A binder for this site on Mboo_1803, a UPF0215 protein from Methanomicrobiales, faces a mixed chemical problem. A helix and the neighbouring strands present hydrophobic side chains among charged ones, so greasy surface must be covered without burying charges unpaired.

Target sequence: MHLQKKGLRVLGIADSYSGREHSILAGIVMRRDLVIDGTAFSQVTVGGMDATEGVLTLIRALDRRDINAIFLSGCVIAFFNIIDPRRVQECTGLPVICVSYEESFGLEGDIRHHFPGDTKRRDAYRSLGERIPHTHPNGQMVFIRSWGIGFCEAAQLCSAFTSEGKIPEPLRVARISARAVHEFTRRADTGTGGDAADSLASSGEFISGKDDK

Starting minibinder, 68 residues: SDEEEFLEELSKELGKVSTKEEQKEVFAKELTKYFLKKGYFKKSKKVSKKEEEILSERIKSGFKFSNN

Backbone model:
């Protein structure tokens, strides 16, 4: 993939949730010059296993033919809802680059704690494989998994979309966009009441404190 | 931070309207203003009200709330 290609575009996807039954996915189409020219939103189940379908639904809603790669803000979202990035790559024909930001010993123990006996979830997590560290030119470090693209090219693309700090801009914008939709849906739902004890994420919960997403 | 200020302003503006359609409109307008402020749209000297409405409509049309 040529970083200087005219019309180079990536799709950044991030989630937001806060003790609720559903998490918001936001997708931001961003050009190499960091201009946004597409947005889409979907939702997934907090603590569910529908993250891959939520990602694919969002991509289909965009209905774009000019996206060159997909960035994911973690592969484990919405309280241990695990994206299958190989399936995303196969269904779309696009490279998939998962970016996370902290060192971690992994989430397998946390999955066993919160979802005892859920071998499918644990197997899905294991299939993600190891993260490879990458240091941006500005000295900040991230961790990368990739499908349909080699590590060196994925890392270069990741750094090309990072302006400040360590978070690629399409992922930063996707996260604030997801938080905004969550705020909108929170207000719409609060008029009907109900919260606190209804969500799997709100009782005995682990919200990722060591972010090996 | 700019993000927290944006979310606070969004919450305030959402509170001024009562229907879900009105709230969706507020959301799209406020997010468009945030994107303009941060330079995520092609920068022009001036963004007309019509241009802002077009960008806002694109954001609104991207909503897909589905659990499939």

All structures and binding effects here come from computation, and none has been measured. Each mutant is built on and compared with the reference, the best design so far.

## Mutant 1

What does L7G + L14R + G62S do?

Prediction: Binding is far weaker, with no reliable placement of the binder. In the reference, binder Leu7 and Leu14 lie along the target helix from Ile176 to Arg187. Losing both leucines probably strips away hydrophobic cover, though the three effects cannot be separated.

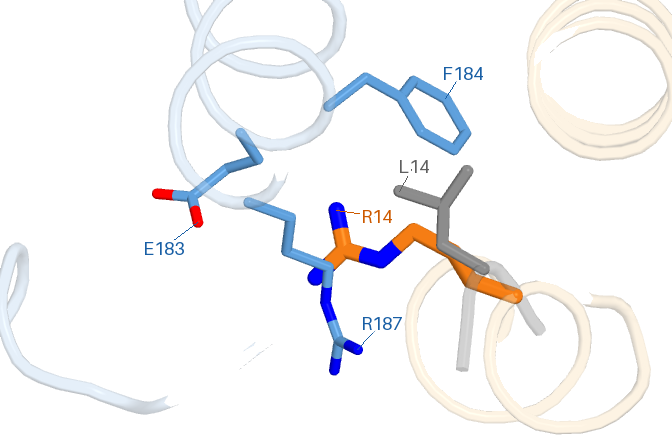
L14R beside target Glu183, Phe184 and Arg187, with the old side chain gray, the new orange and target residues blue. Dashes in these pictures mark polar contacts in a single prediction; the text counts only contacts that most of the models share.

## Mutant 2

How does I59F + F65H fare?

Prediction: Binding is much weaker, and no dependable pose emerges. Binder Ile59 only grazes the target, whereas Phe65 meets target Ile24, Gln43, Val181 and Thr185. The more polar histidine may suit that patch poorly, or Phe59 may crowd the interface.

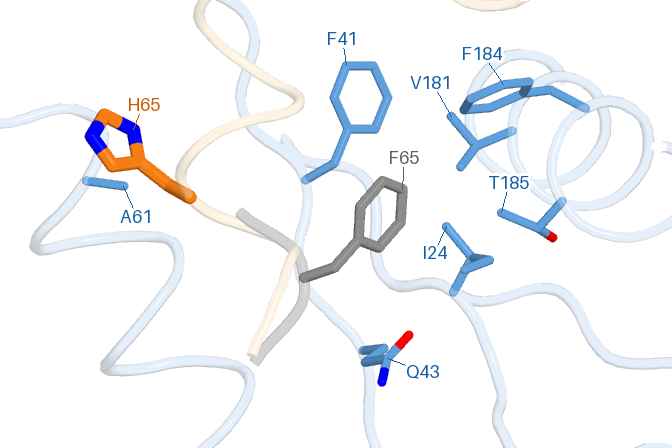
F65H laid onto the reference pose, near target Ile24, Phe41 and Val181.

## Mutant 3

What follows from L14Y + R58H + F63Y?

Prediction: Far weaker binding results, with the pose uncertain. Reference Arg58 hydrogen-bonds to the backbone of target Asp37, while binder Leu14 and Phe63 both touch target Phe184. Tyrosine hydroxyls could be costly to bury there.

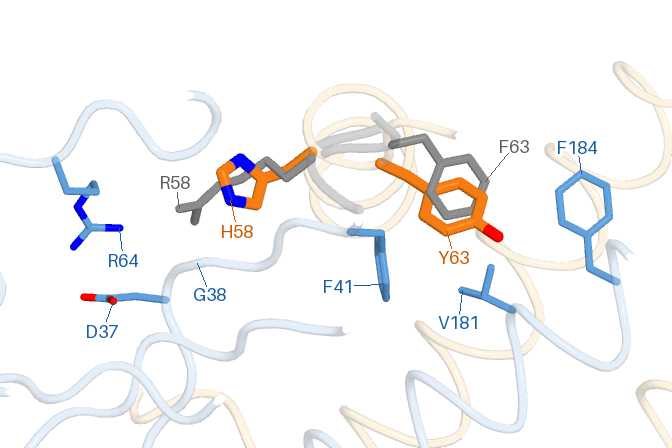
F63Y and R58H laid onto the reference pose, near target Asp37, Phe41 and Phe184.

## Mutant 4

What happens with E4S + G15K?

Prediction: Binding is weaker. Binder Glu4's salt bridge to target Arg179 disappears, a plausible cause, and Lys15 merely brushes target Arg187, as glycine does.

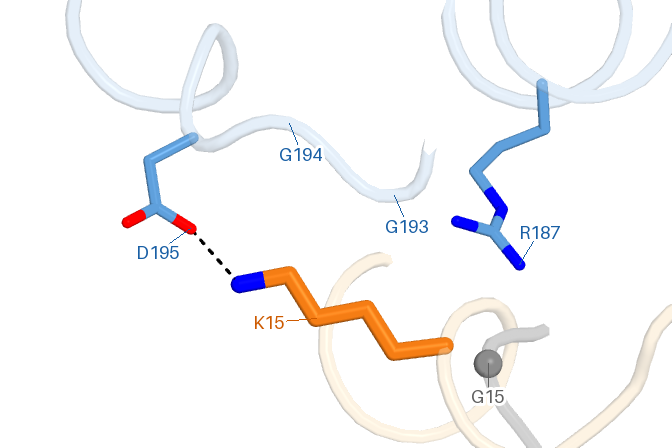
G15K near target Arg187 and Asp195.

## Mutant 5

What does G62A do alone?

Prediction: Binding is stronger, and this mutant becomes the reference. Position 62, in binder helix 3, trades a backbone hydrogen bond with target Phe41 for contact with target Thr39. Some contacts vanish elsewhere, so alanine's greater preference for helices may contribute.

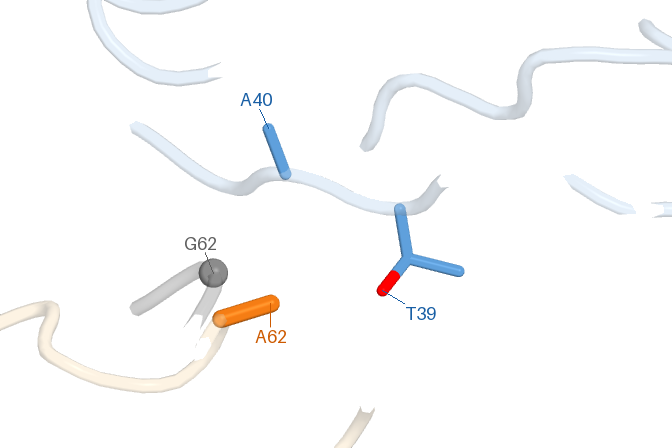
G62A beside target Thr39 and Ala40.

## Mutant 6

How does Y34E + K43R + A62G compare?

Prediction: Binding is far weaker, without a trustworthy pose. The helpful alanine is gone, and a carboxylate replaces binder Tyr34, which leans on hydrophobic target Ile176. Both changes may hurt.

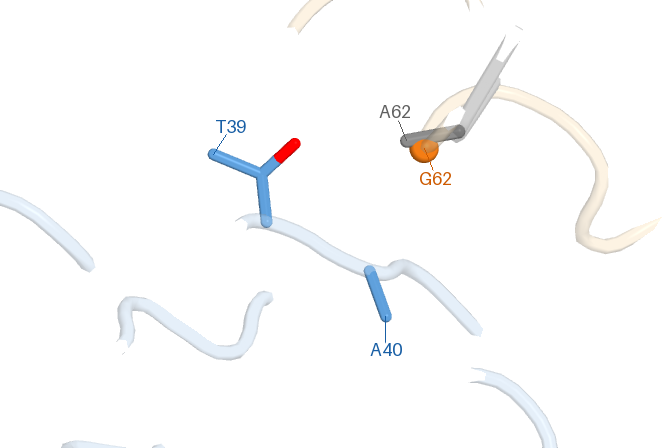
A62G beside target Thr39 and Ala40.

## Mutant 7

What comes of L7E + Q23W + K43R?

Prediction: Binding becomes much weaker. Binder Glu7 gains a salt bridge to target Arg179 but gives up leucine's contact with Ile176, while Trp23 still meets target Phe184. Binder Ser11 also loses its hydrogen bond to target Glu183. The new charge pair apparently cannot compensate.

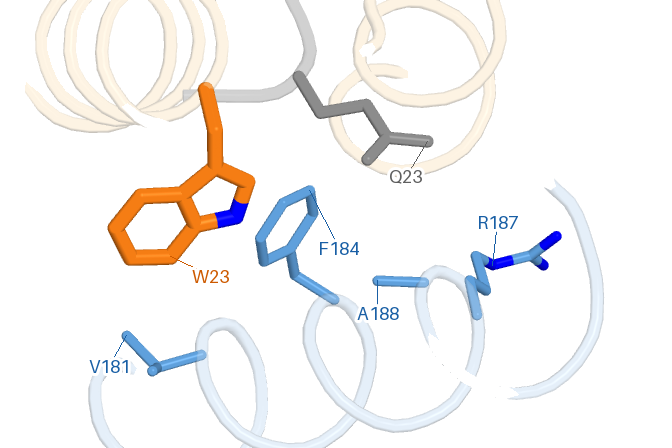
Q23W near target Phe184, Arg187 and Ala188.

## Mutant 8

What about Q23M + F27A + F65P?

Prediction: Stronger binding makes this the reference. Binder Met23 reaches beyond target Phe184 to Arg187, Ala188 and Thr192. Ala27 releases target Ala180 and Val181, while binder Leu31 meets Ser177 and Ala180, and binder Glu3 pairs with target Arg172. These gains may outweigh Pro65's near-total loss of strand contact.

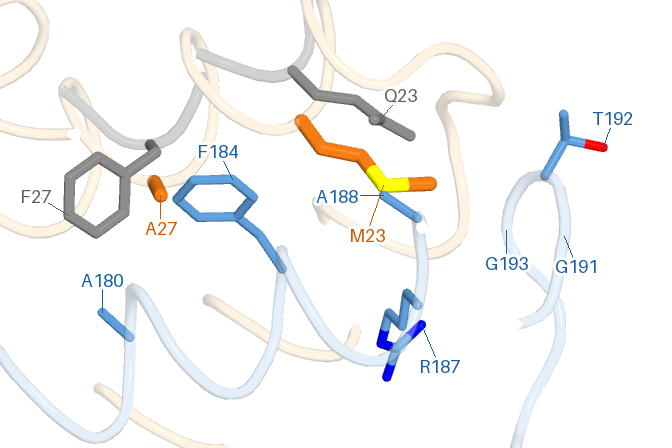
Q23M and F27A near target Ala180, Phe184, Arg187 and Ala188.

## Mutant 9

What is the effect of R58F?

Prediction: Binding is far weaker. Whereas binder Arg58 skims target Asp37, Phe58 meets target Phe41, Ser177 and Val181. The binder shifts, however, and its Leu31 and Phe63 lose Ser177 and Phe41 respectively, so the ring may displace useful contacts.

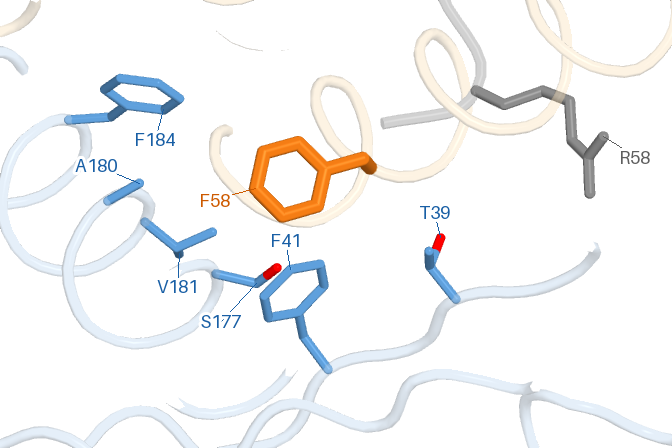
R58F near target Phe41, Ser177 and Val181, with the old binder laid onto the new pose.

## Mutant 10

How does R58F + P65F behave?

Prediction: Binding is stronger, and both replacements are kept. In a shifted pose, binder Phe58 has the same partners as in mutant 9, while restored Phe65 covers target Ile24, Phe41, Ser42, Gln43 and Val181. Binder Glu4 and Ser11 regain their polar links. Only P65F separates the two mutants, so it accounts for the turnaround.

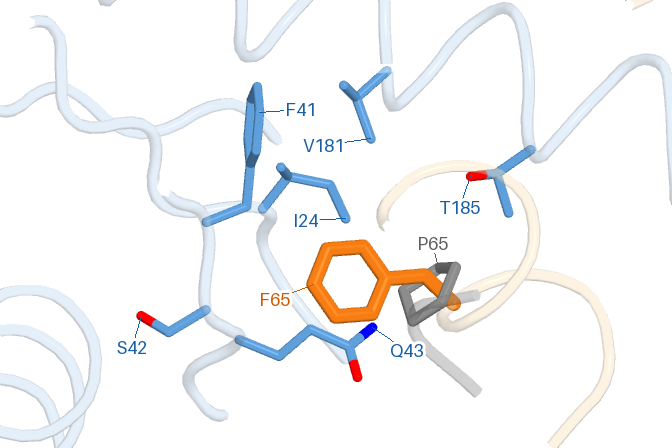
P65F near target Ile24, Phe41 and Val181, with the old binder laid onto the new pose.

## Mutant 11

What does E3L change?

Prediction: Much weaker binding follows. Binder Leu3 still touches target Ile176 but cannot reproduce glutamate's salt bridge to Arg172, suggesting that charge matters at this end of helix 1.

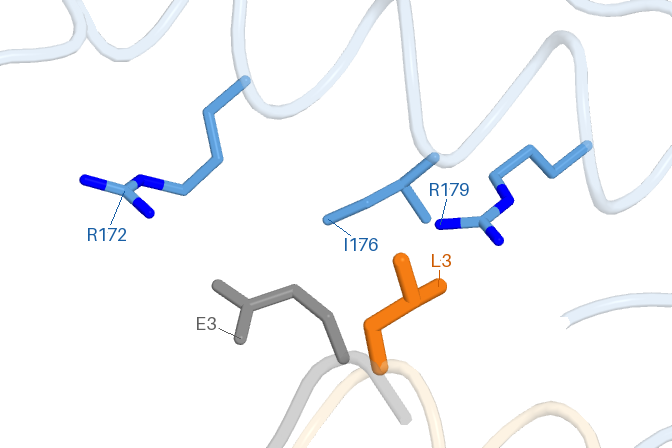
E3L beside target Arg172, Ile176 and Arg179.

## Mutant 12

Where does E3Y + L7F + F65Q lead?

Prediction: Binding is far weaker. The binder moves, and although its Tyr3 makes new hydrogen bonds and Phe7 keeps most of leucine's partners, the salt bridges to target Arg172 and Arg179 break. Binder Gln65 also abandons phenylalanine's patch. Either loss could matter.

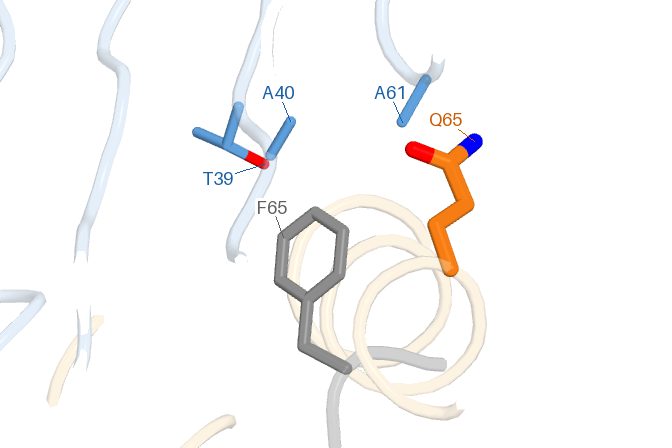
F65Q near target Thr39, Ala40 and Ala61, with the old binder laid onto the new pose.

## Mutant 13

How does K50N fare?

Prediction: Binding turns much weaker. Binder Lys50 rests against target Asp37 and hydrogen-bonds to its backbone, whereas Asn50 makes no lasting contact. Lysine's reach and charge probably suit this spot, despite nearby target Arg64.

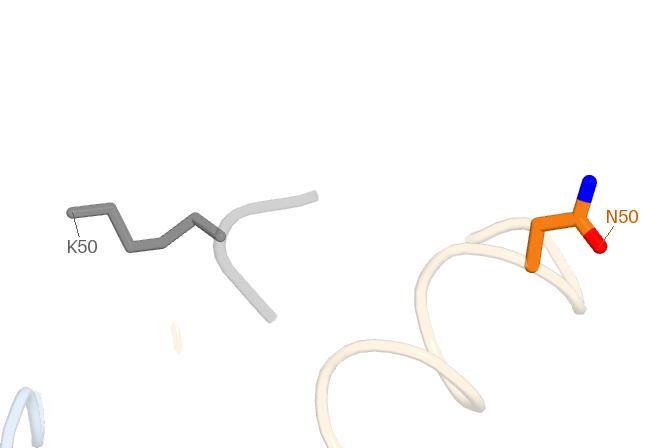
K50N with the old binder laid onto the new pose and no target residue close enough to draw.

## Mutant 14

What results from K12E + M23Q + A27F?

Prediction: Binding is stronger, giving a new reference. Binder Gln23 retreats to target Phe184 alone, but Phe27 adds Ala180 and Val181. Position 12 stays off the target. Filling this hydrophobic space may help in the present pose, although the opposite replacements at 23 and 27 accompany a gain in mutant 8.

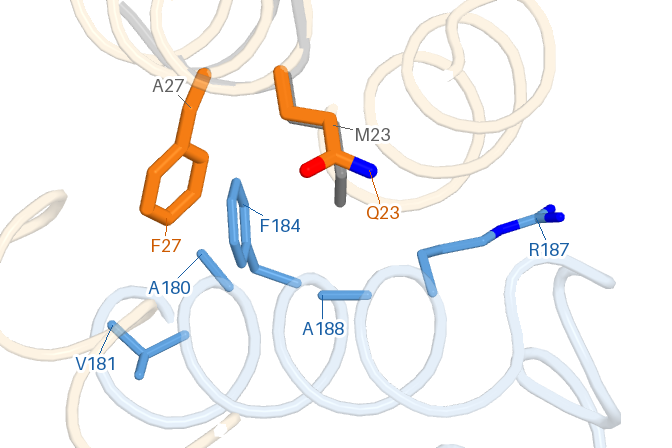
M23Q and A27F near target Ala180, Val181 and Phe184.

## Mutant 15

What does I54V + F63V do?

Prediction: Binding is about unchanged, and the reference stays. Binder Val54 loses target Asp37 but retains Ile36 and Gly38, and Val63 still meets target Phe184. Smaller hydrophobic side chains seem adequate here.

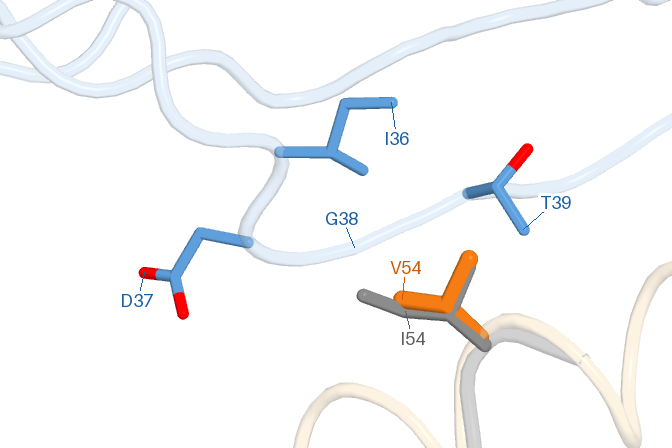
I54V beside target Ile36, Asp37 and Gly38.

## Mutant 16

What happens with L10F + A62F + S66F?

Prediction: Binding is far weaker. Binder Phe10 keeps leucine's partners, and Phe62 and Phe66 enlarge the contact around target Phe184, but binder Lys50 loses its bonds to target Asp37. That loss or crowding may outweigh the extra coverage.

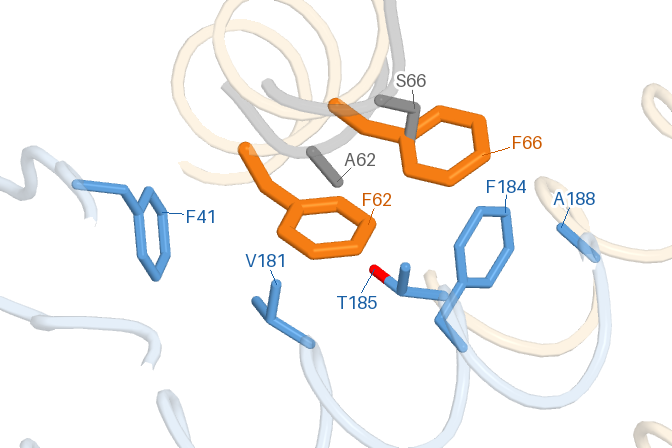
A62F and S66F near target Phe41, Phe184 and Ala188, with the old binder laid onto the new pose.

## What the target wants

Mutant 14 is the best design, with far stronger predicted binding than the start and a net change of K12E + R58F + G62A.

Final sequence: SDEEEFLEELSEELGKVSTKEEQKEVFAKELTKYFLKKGYFKKSKKVSKKEEEILSEFIKSAFKFSNN

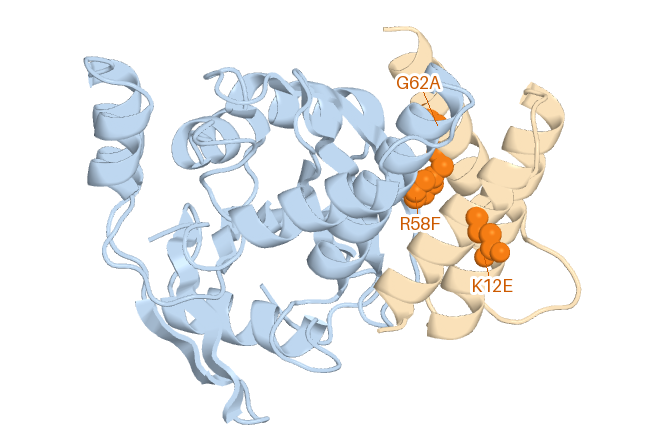
The final complex, with the target pale blue, the binder pale orange and side chains that differ from the start as orange spheres.

The predictions favor a hydrophobic centre. Binder Phe6, Leu7, Leu10, Leu14, Phe27 and Tyr34 cover the target helix around Ile176, Ala180 and Phe184. Binder Phe58 and Phe65 share target Phe41, with Phe58 favored only alongside Phe65. Alanine is preferred to glycine at binder position 62, and valines are tolerated at 54 and 63.

Around that centre, they favor complementary polar pairs: binder Glu3 and Glu4 with target Arg172 and Arg179, binder Lys50 with target Asp37, and binder Ser11 with target Glu183. Binder Tyr40, never varied, hydrogen-bonds to target Ile36 and Glu169.

The predictions argue against removing the charges at binder positions 3 and 50. Less certainly, since the replacements come in groups, they also disfavor polar residues at 7 or 65 and adding several bulky rings at once.